# Editing a helical minibinder against PAE3044

A polar glutamine stands among the leucines of one helix in PAE3044, a DNA-binding protein from the TACK group of archaea. That surface is the target here for a 72-residue minibinder.

Target sequence: MSEGSFEDRELEEIRRKKLEELQKKAELERQAQIVAAQRRIALKKILTPEALARLDNIRVVRPELAEALEQQLINLAATGRVRVPIDEETLKKILEAVYSQTRREYRFRL

Starting binder: MSPLAKRKLKKLEKTFTRYIALVLIVKLLFPHEGKLPPDIMRGIRKEERDILKSLREFRKARAEDERRERNQ

The two are predicted to dock like this:
């Protein structure tokens, strides 16, 4: 009494789960793009053009460090307690301090 | 070390980098604050909680690895 309806139901469930997974992935990608664009707009308001360019240069070499700095700068600026825009000299001091602290982490892994 | 433990270690290292970045930025931007504003302190405490969570997860993965090694 094996019916194709059991196999069809299993195949339909697999297809439905796969479609659901693809839709979830597409939605996550769309949200990530929106978030990235919003972060870039925020960074342009928070940093002078020269400071943003310096951060972009760090992003090429140390992308995880640049991401951490961007997240923290955006969060702090959102408090309304930070003078904006942050100039290149100030960002350079921040980068030098953070870079030296995390540099041991990378050398330790090597 | 197991692949799970390696993933948890990488997450812990990433969380620590975010925390260090926050602390150093705050020290530069608020150099003589005797008391940091509450919303900035909330951010610092959140990063500290995230570190502790990542640390617990890593320790759990390592403890499982050690049990396996003892039972071999």
């Amino acid at each position: 009494m094996s019916e194709g309806s059991f196999e069809d139901r299993e195949l339909e469930e697999i297809r439905r789960k796969k479609l659901e997974e693809l839709q979830k992935k597409a939605e996550l990608e769309r949200q990530a793009q929106i978030v990235a664009a919003q972060r870039r707009i925020a960074l342009k308001k928070i940093l002078t053009p020269e400071a943003l360019a310096r951060l972009d240069n760090i992003r090429v070499v140390r992308p995880e460090l640049a991401e951490a700095l961007e997240q923290q700068l955006i969060n702090l600026a959102a408090t309304g307690r930070v003078r904006v825009p942050i100039d290149e000299e100030t960002l350079k001091k921040i980068l030098e301090a953070v870079y030296s602290q995390t540099r041991r982490e990378y050398r330790f892994r090597l | 070390m197991s692949p799970l433990a390696k993933r948890k270690l990488k997450k812990l290292e990433k969380t620590f980098t975010r925390y260090i970045a926050l602390v150093l930025i705050v020290k530069l931007l608020f150099p003589h604050e005797g008391k940091l504003p509450p919303d900035i302190m909330r951010g610092i405490r959140k990063e500290e909680r995230d570190i502790l969570k990542s640390l617990r997860e890593f320790r759990k993965a390592r403890a499982e690895d050690e049990r396996r090694e003892r039972n071999q």

Every structure and binding effect described here is computed, and nothing has been measured. Each step makes an edit to the current lead, the best design so far, beginning with the starting binder.

## Step 1: K10M

Q: K10, in the binder's first helix, only grazes target E64. What does methionine do here?

A: Predicted binding is about the same, and K10 stays. M10 finds no lasting partner, which suggests that the lysine's brush with E64 matters little.

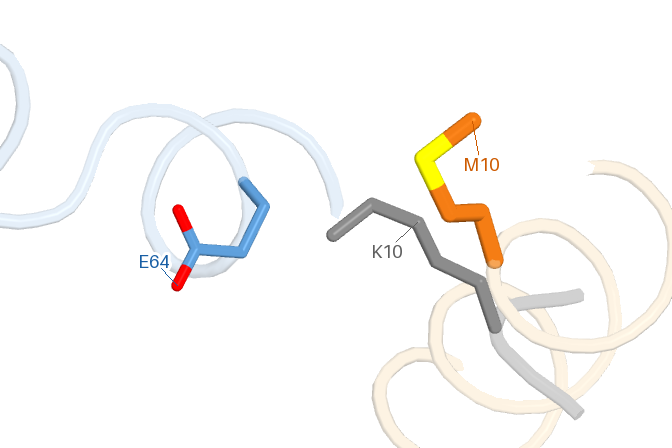
K10M near target E64, with the old side chain gray, the new one orange and target residues blue. Each close-up shows one of several predicted models, with close polar atoms joined by dashes; the text follows the consensus of the predictions, so the two can differ.

## Step 2: T17W

Q: The binder's T17, further along that helix, rests against target L65. How does tryptophan compare?

A: It is expected to reduce affinity sharply and is dropped. The variant cannot be placed reliably on the target. A plausible reason is that the bulky indole does not fit where threonine does.

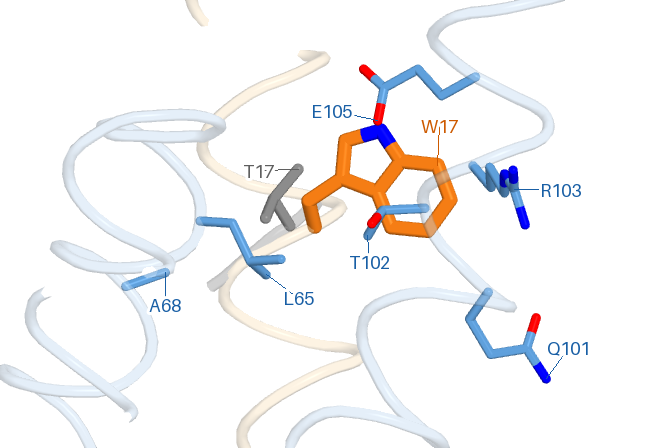
T17W overlaid on the earlier design's pose, with target L65, A68, Q101, T102, R103 and E105.

## Step 3: L28K

Q: Near the end of the first helix, binder L28 lies against target K93 and I94. What if it becomes lysine?

A: The calculation strongly disfavors it, so L28 remains. No dependable binding arrangement emerges. Lysine probably gives up nonpolar packing on I94 while bringing a positive charge close to that of K93.

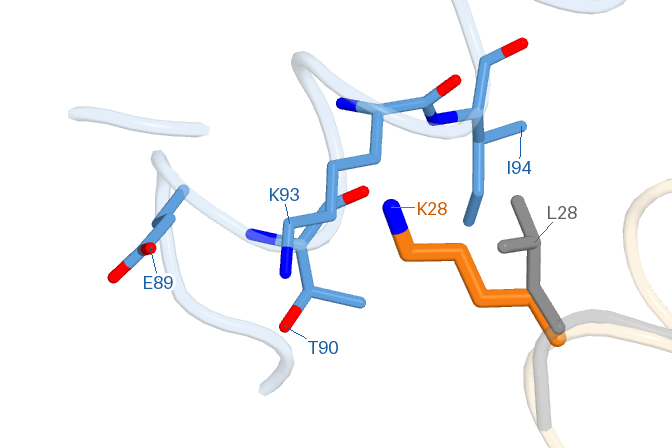
L28K overlaid on the earlier design's pose, with target E89, T90, K93 and I94.

## Step 4: L29H

Q: The binder's neighboring L29 meets V82 in a target loop. How does histidine fare?

A: It comes out far behind in the prediction and is set aside. The modelled complex is too uncertain to read contacts from, but a polar ring seems a poor partner for valine's methyl groups.

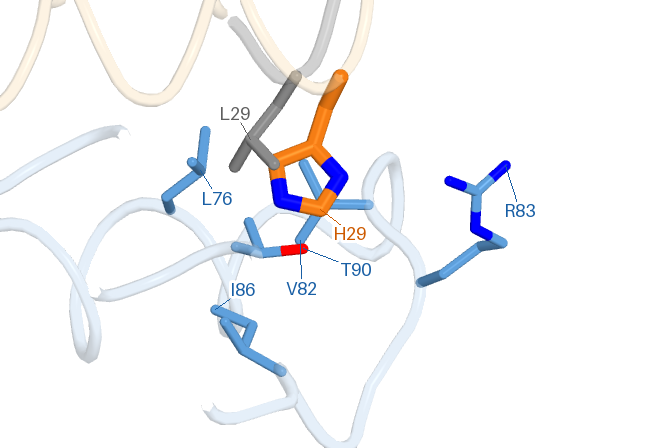
L29H with target L76, V82, R83, I86 and T90.

## Step 5: G43M

Q: G43, in the binder's second helix, has no consistent contact with the target. What happens with methionine?

A: The edit is predicted to boost binding greatly, and this variant becomes the current lead. M43 packs against target N75 and L76. Its long, flexible side chain likely fills space that glycine leaves empty and buries more of L76. Methionine also suits a helix better than glycine does.

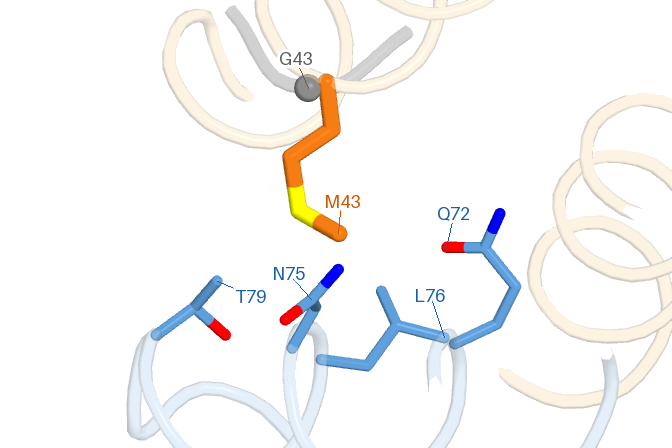
G43M with target Q72, N75, L76 and T79.

## Step 6: M43T

Q: With binder M43 now lying on target N75 and L76, what does a change to threonine bring?

A: The variant is a much poorer predicted binder, so M43 is kept. T43 merely skims target T79, and binder I40 loses touch with target R81. Like glycine, threonine appears too short to reach the patch that methionine covers.

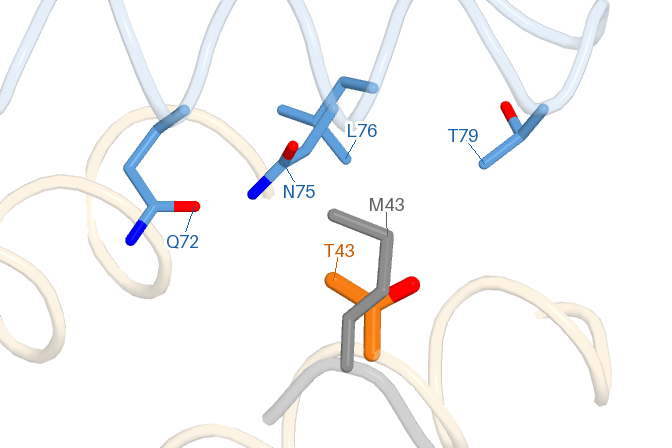
M43T with target Q72, N75, L76 and T79.

## Step 7: L29S

Q: Binder L29 sits against target V82. How does a small serine do in its place?

A: Serine is predicted to diminish binding severely, and leucine stays. S29 still touches V82, and binder I20 gains contact with target V98. Taken with the histidine result, this suggests that position 29 needs a substantial nonpolar surface, beyond simply touching V82.

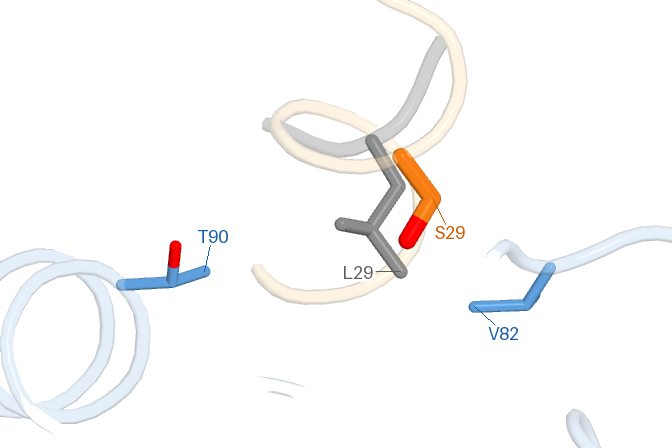
L29S with target V82 and T90.

## Step 8: F16M

Q: In the current lead, F16 on the first helix has no regular partner on the target. What about methionine?

A: The prediction hardly moves, and F16 is retained. M16 forms no lasting contact either, so the swap seems to leave the interface much as it is.

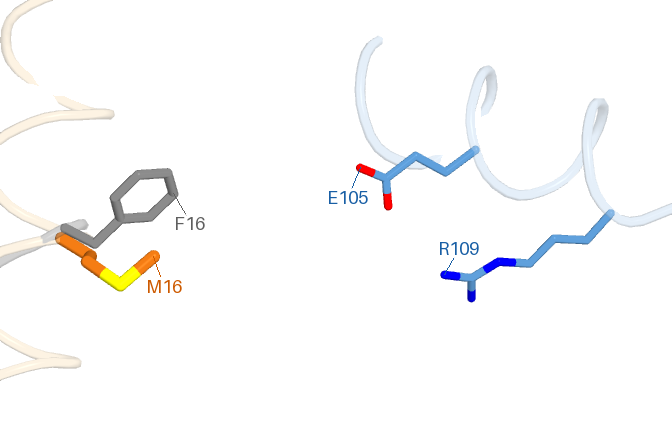
F16M with target E105 and R109.

## Step 9: D39E

Q: Binder D39, early in the second helix, packs against target R81 and forms a salt bridge with it. What does the longer glutamate do?

A: The two come out level in the prediction, and D39 stays. E39 keeps the salt bridge but packs against target T79, while binder I40 loses its R81 contact. The site apparently accommodates either acid.

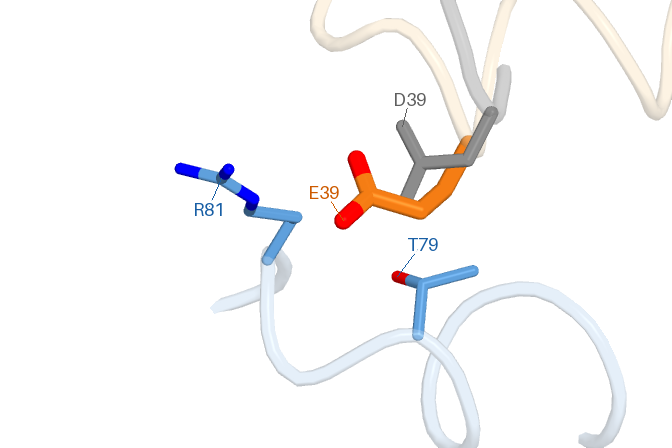
D39E with target T79 and R81.

## Step 10: K14H

Q: K14, on the binder's first helix, leans on target E64. How does histidine compare?

A: Expected affinity is essentially unchanged, so the current lead stands. H14 also meets E64, although binder A21 slips away from target A68. A full positive charge seems unnecessary here.

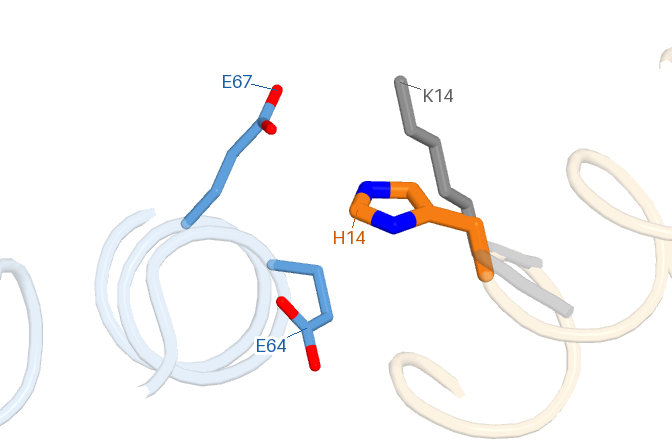
K14H with target E64 and E67.

## Step 11: E33Q

Q: E33 lies in the loop between the binder's helices, with no stable target contact. What follows from neutralizing it to glutamine?

A: The calculation has no real preference, and E33 remains. Q33 does not engage the target either, probably because this part of the loop lies outside the interface.

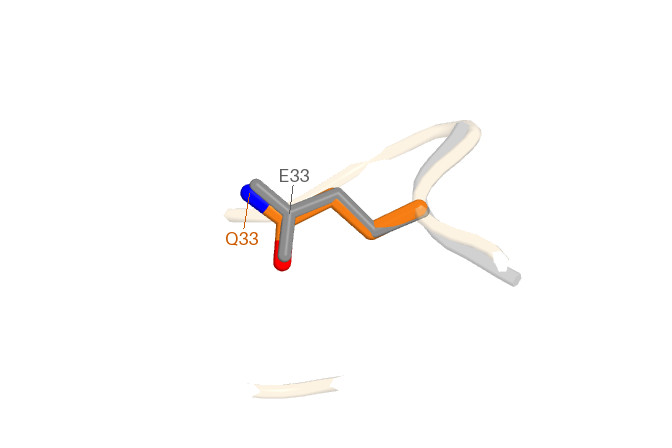
E33Q, with no target residue near enough to be drawn.

## Step 12: E13A

Q: Binder E13, in the first helix, has no persistent hold on the target. What if it is trimmed to alanine?

A: Predicted binding holds steady, and the edit is not carried forward. A13 also lacks a partner, so the glutamate presumably adds little to the interface.

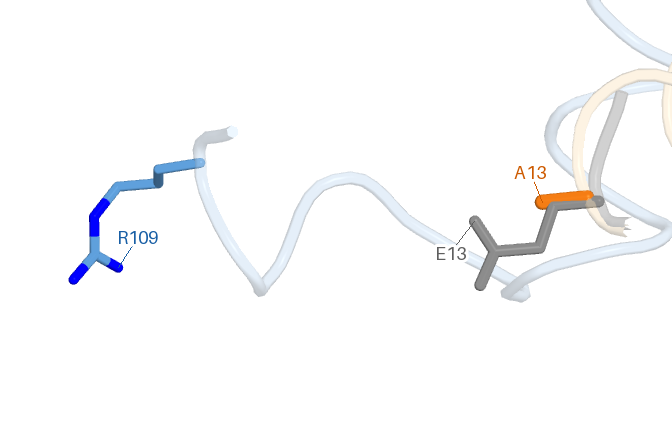
E13A with target R109.

## Step 13: I25L

Q: I25, on the binder's first helix, nestles among target L73, L76 and I94. How does its isomer leucine fare?

A: It is about as good a predicted binder, and I25 stays. L25 keeps those partners and adds target L69 and Q72. Binder A21 also reaches L69, while binder R18 leaves target A68. This hydrophobic pocket seems to accept either shape, and a wider set of contacts need not mean tighter predicted binding.

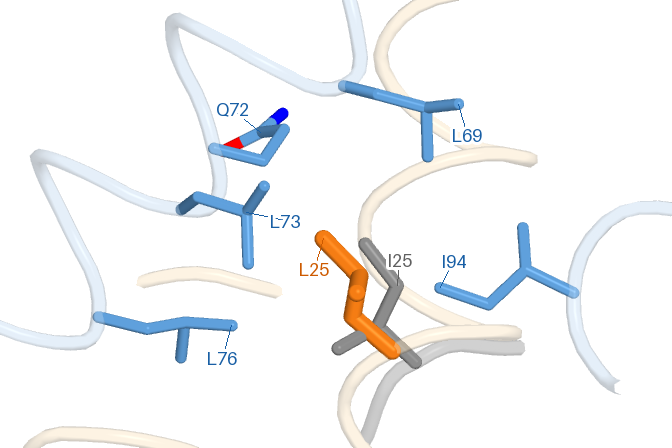
I25L with target L69, Q72, L73, L76 and I94.

## Step 14: R18V

Q: Binder R18, in the first helix, rests on target A68 and makes a backbone hydrogen bond to Q72, the glutamine amid the target's leucines. What does valine change?

A: It is heavily disfavored by the calculation, so R18 is kept. V18 preserves the backbone bond but misses A68, and the hydrogen bond from binder E47 to Q72 disappears. Arginine's long side chain may help position E47, and valine's lower helix propensity may add to the cost.

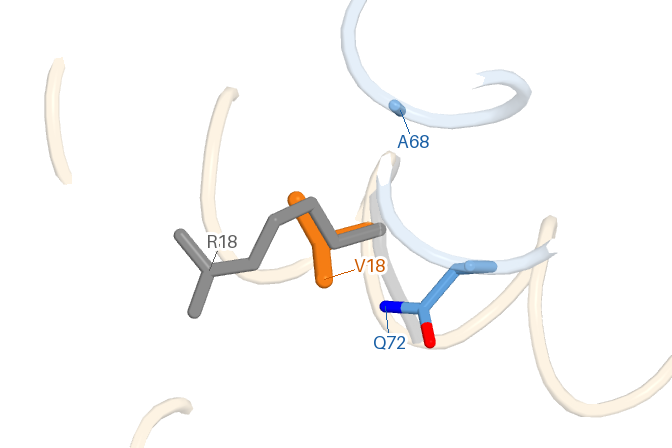
R18V with target A68 and Q72.

## Step 15: L22R

Q: One turn along, binder L22 presses against target Q72 and L76. What happens with arginine?

A: Affinity is expected to fall steeply, and L22 remains. The calculation settles on no trustworthy placement for this variant. Arginine would likely force a large charged group into a snug space beside nonpolar L76.

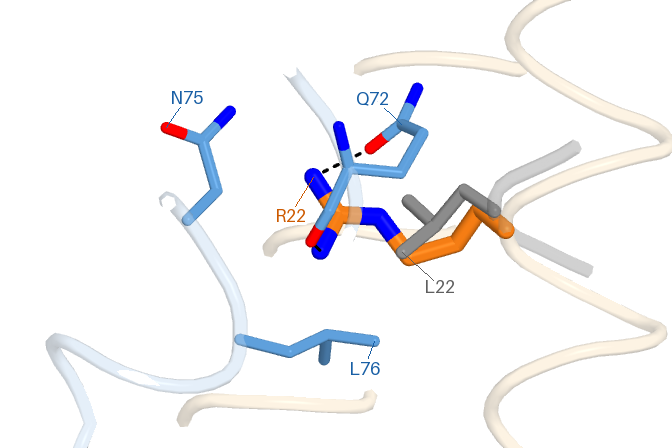
L22R with target Q72, N75 and L76.

## Step 16: L24S

Q: L24, on the binder's first helix, touches A97 and V98 on a target helix. How does serine compare?

A: Serine is expected to enhance affinity, and it joins M43 in the current lead. S24 still packs against A97 and V98 and now hydrogen-bonds to their backbone. Binder I20 gains target V98 and E105, and binder A21 gains target L69, though binder R18 loses target A68. The smaller side chain may let the helices settle closer while its hydroxyl anchors them.

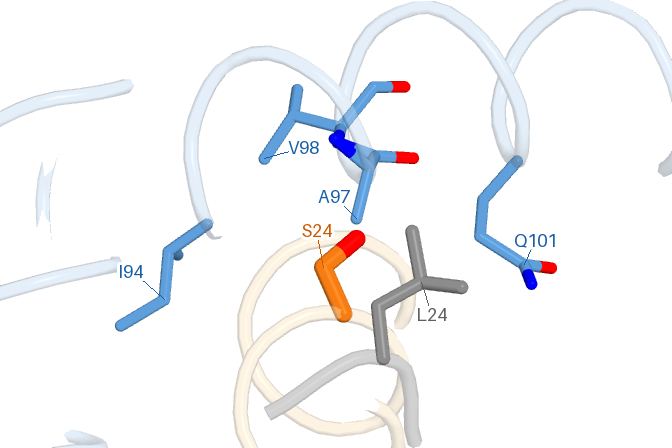
L24S with target I94, A97, V98 and Q101.

## Step 17: L52F

Q: Binder L52, on the second helix, makes no sustained target contact. What does phenylalanine do?

A: The prediction is roughly a tie, so L52 stays. F52 does reach target F108, and the contacts do not explain why this aromatic pairing brings no predicted gain.

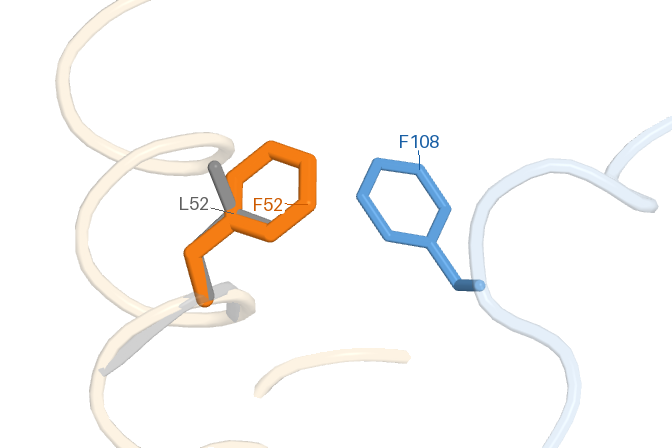
L52F with target F108.

## Step 18: D39P

Q: Binder D39 still packs against target R81 and forms its salt bridge. What if it becomes proline?

A: Predicted binding is much the same, and D39 is retained. P39 rests on target T79 with no salt bridge, binder I40 trades target R81 for L76, and binder S24 loses its hydrogen bond to target A97. Since aspartate, glutamate and proline fare alike, the salt bridge looks dispensable. Proline is also often tolerated at the start of a helix.

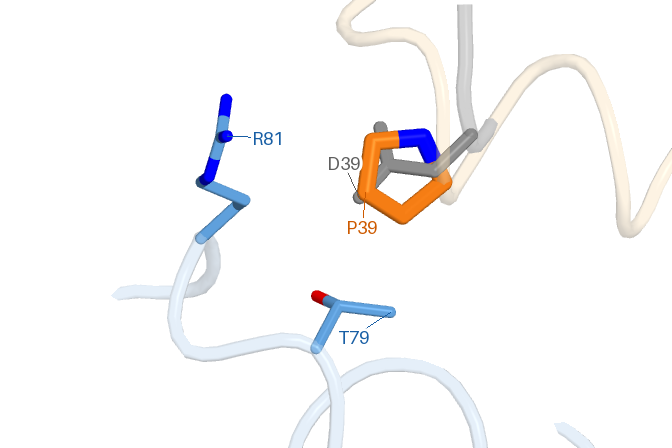
D39P with target T79 and R81.

## The design with G43M+L24S

The best design overall carries G43M+L24S and comes out far ahead of the starting binder in the prediction, with a confidently modelled interface.

Final sequence: MSPLAKRKLKKLEKTFTRYIALVSIVKLLFPHEGKLPPDIMRMIRKEERDILKSLREFRKARAEDERRERNQ

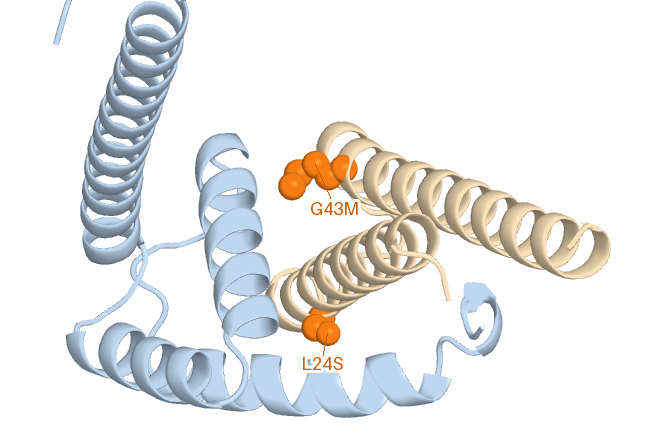
The whole final complex, with the target pale blue, the binder pale orange and the side chains changed by G43M+L24S as orange spheres.

## What this target wants from a binder

The predictions favor nonpolar side chains over the target's L73, L76, V82 and I94. The binder's first helix supplies them through leucines at 22, 28 and 29 and either isoleucine or leucine at 25. From the second helix, a long methionine at 43 reaches target N75 and L76, where glycine and threonine fall short.

Around that core, the calculation prefers compact side chains at binder positions 17 and 24: threonine against target L65, and serine bonding to the backbone of target A97 and V98. It also favors keeping binder R18, with which both the binder's backbone and its E47 hydrogen-bond to target Q72.

The changes to avoid, by these predictions, are a positive charge at binder position 22 or 28, a polar residue at 29, great bulk at 17 and valine at 18. The edits tried at binder positions 10, 13, 14, 16, 33, 39 and 52 make little predicted difference, even when they remove a salt bridge or add an aromatic contact.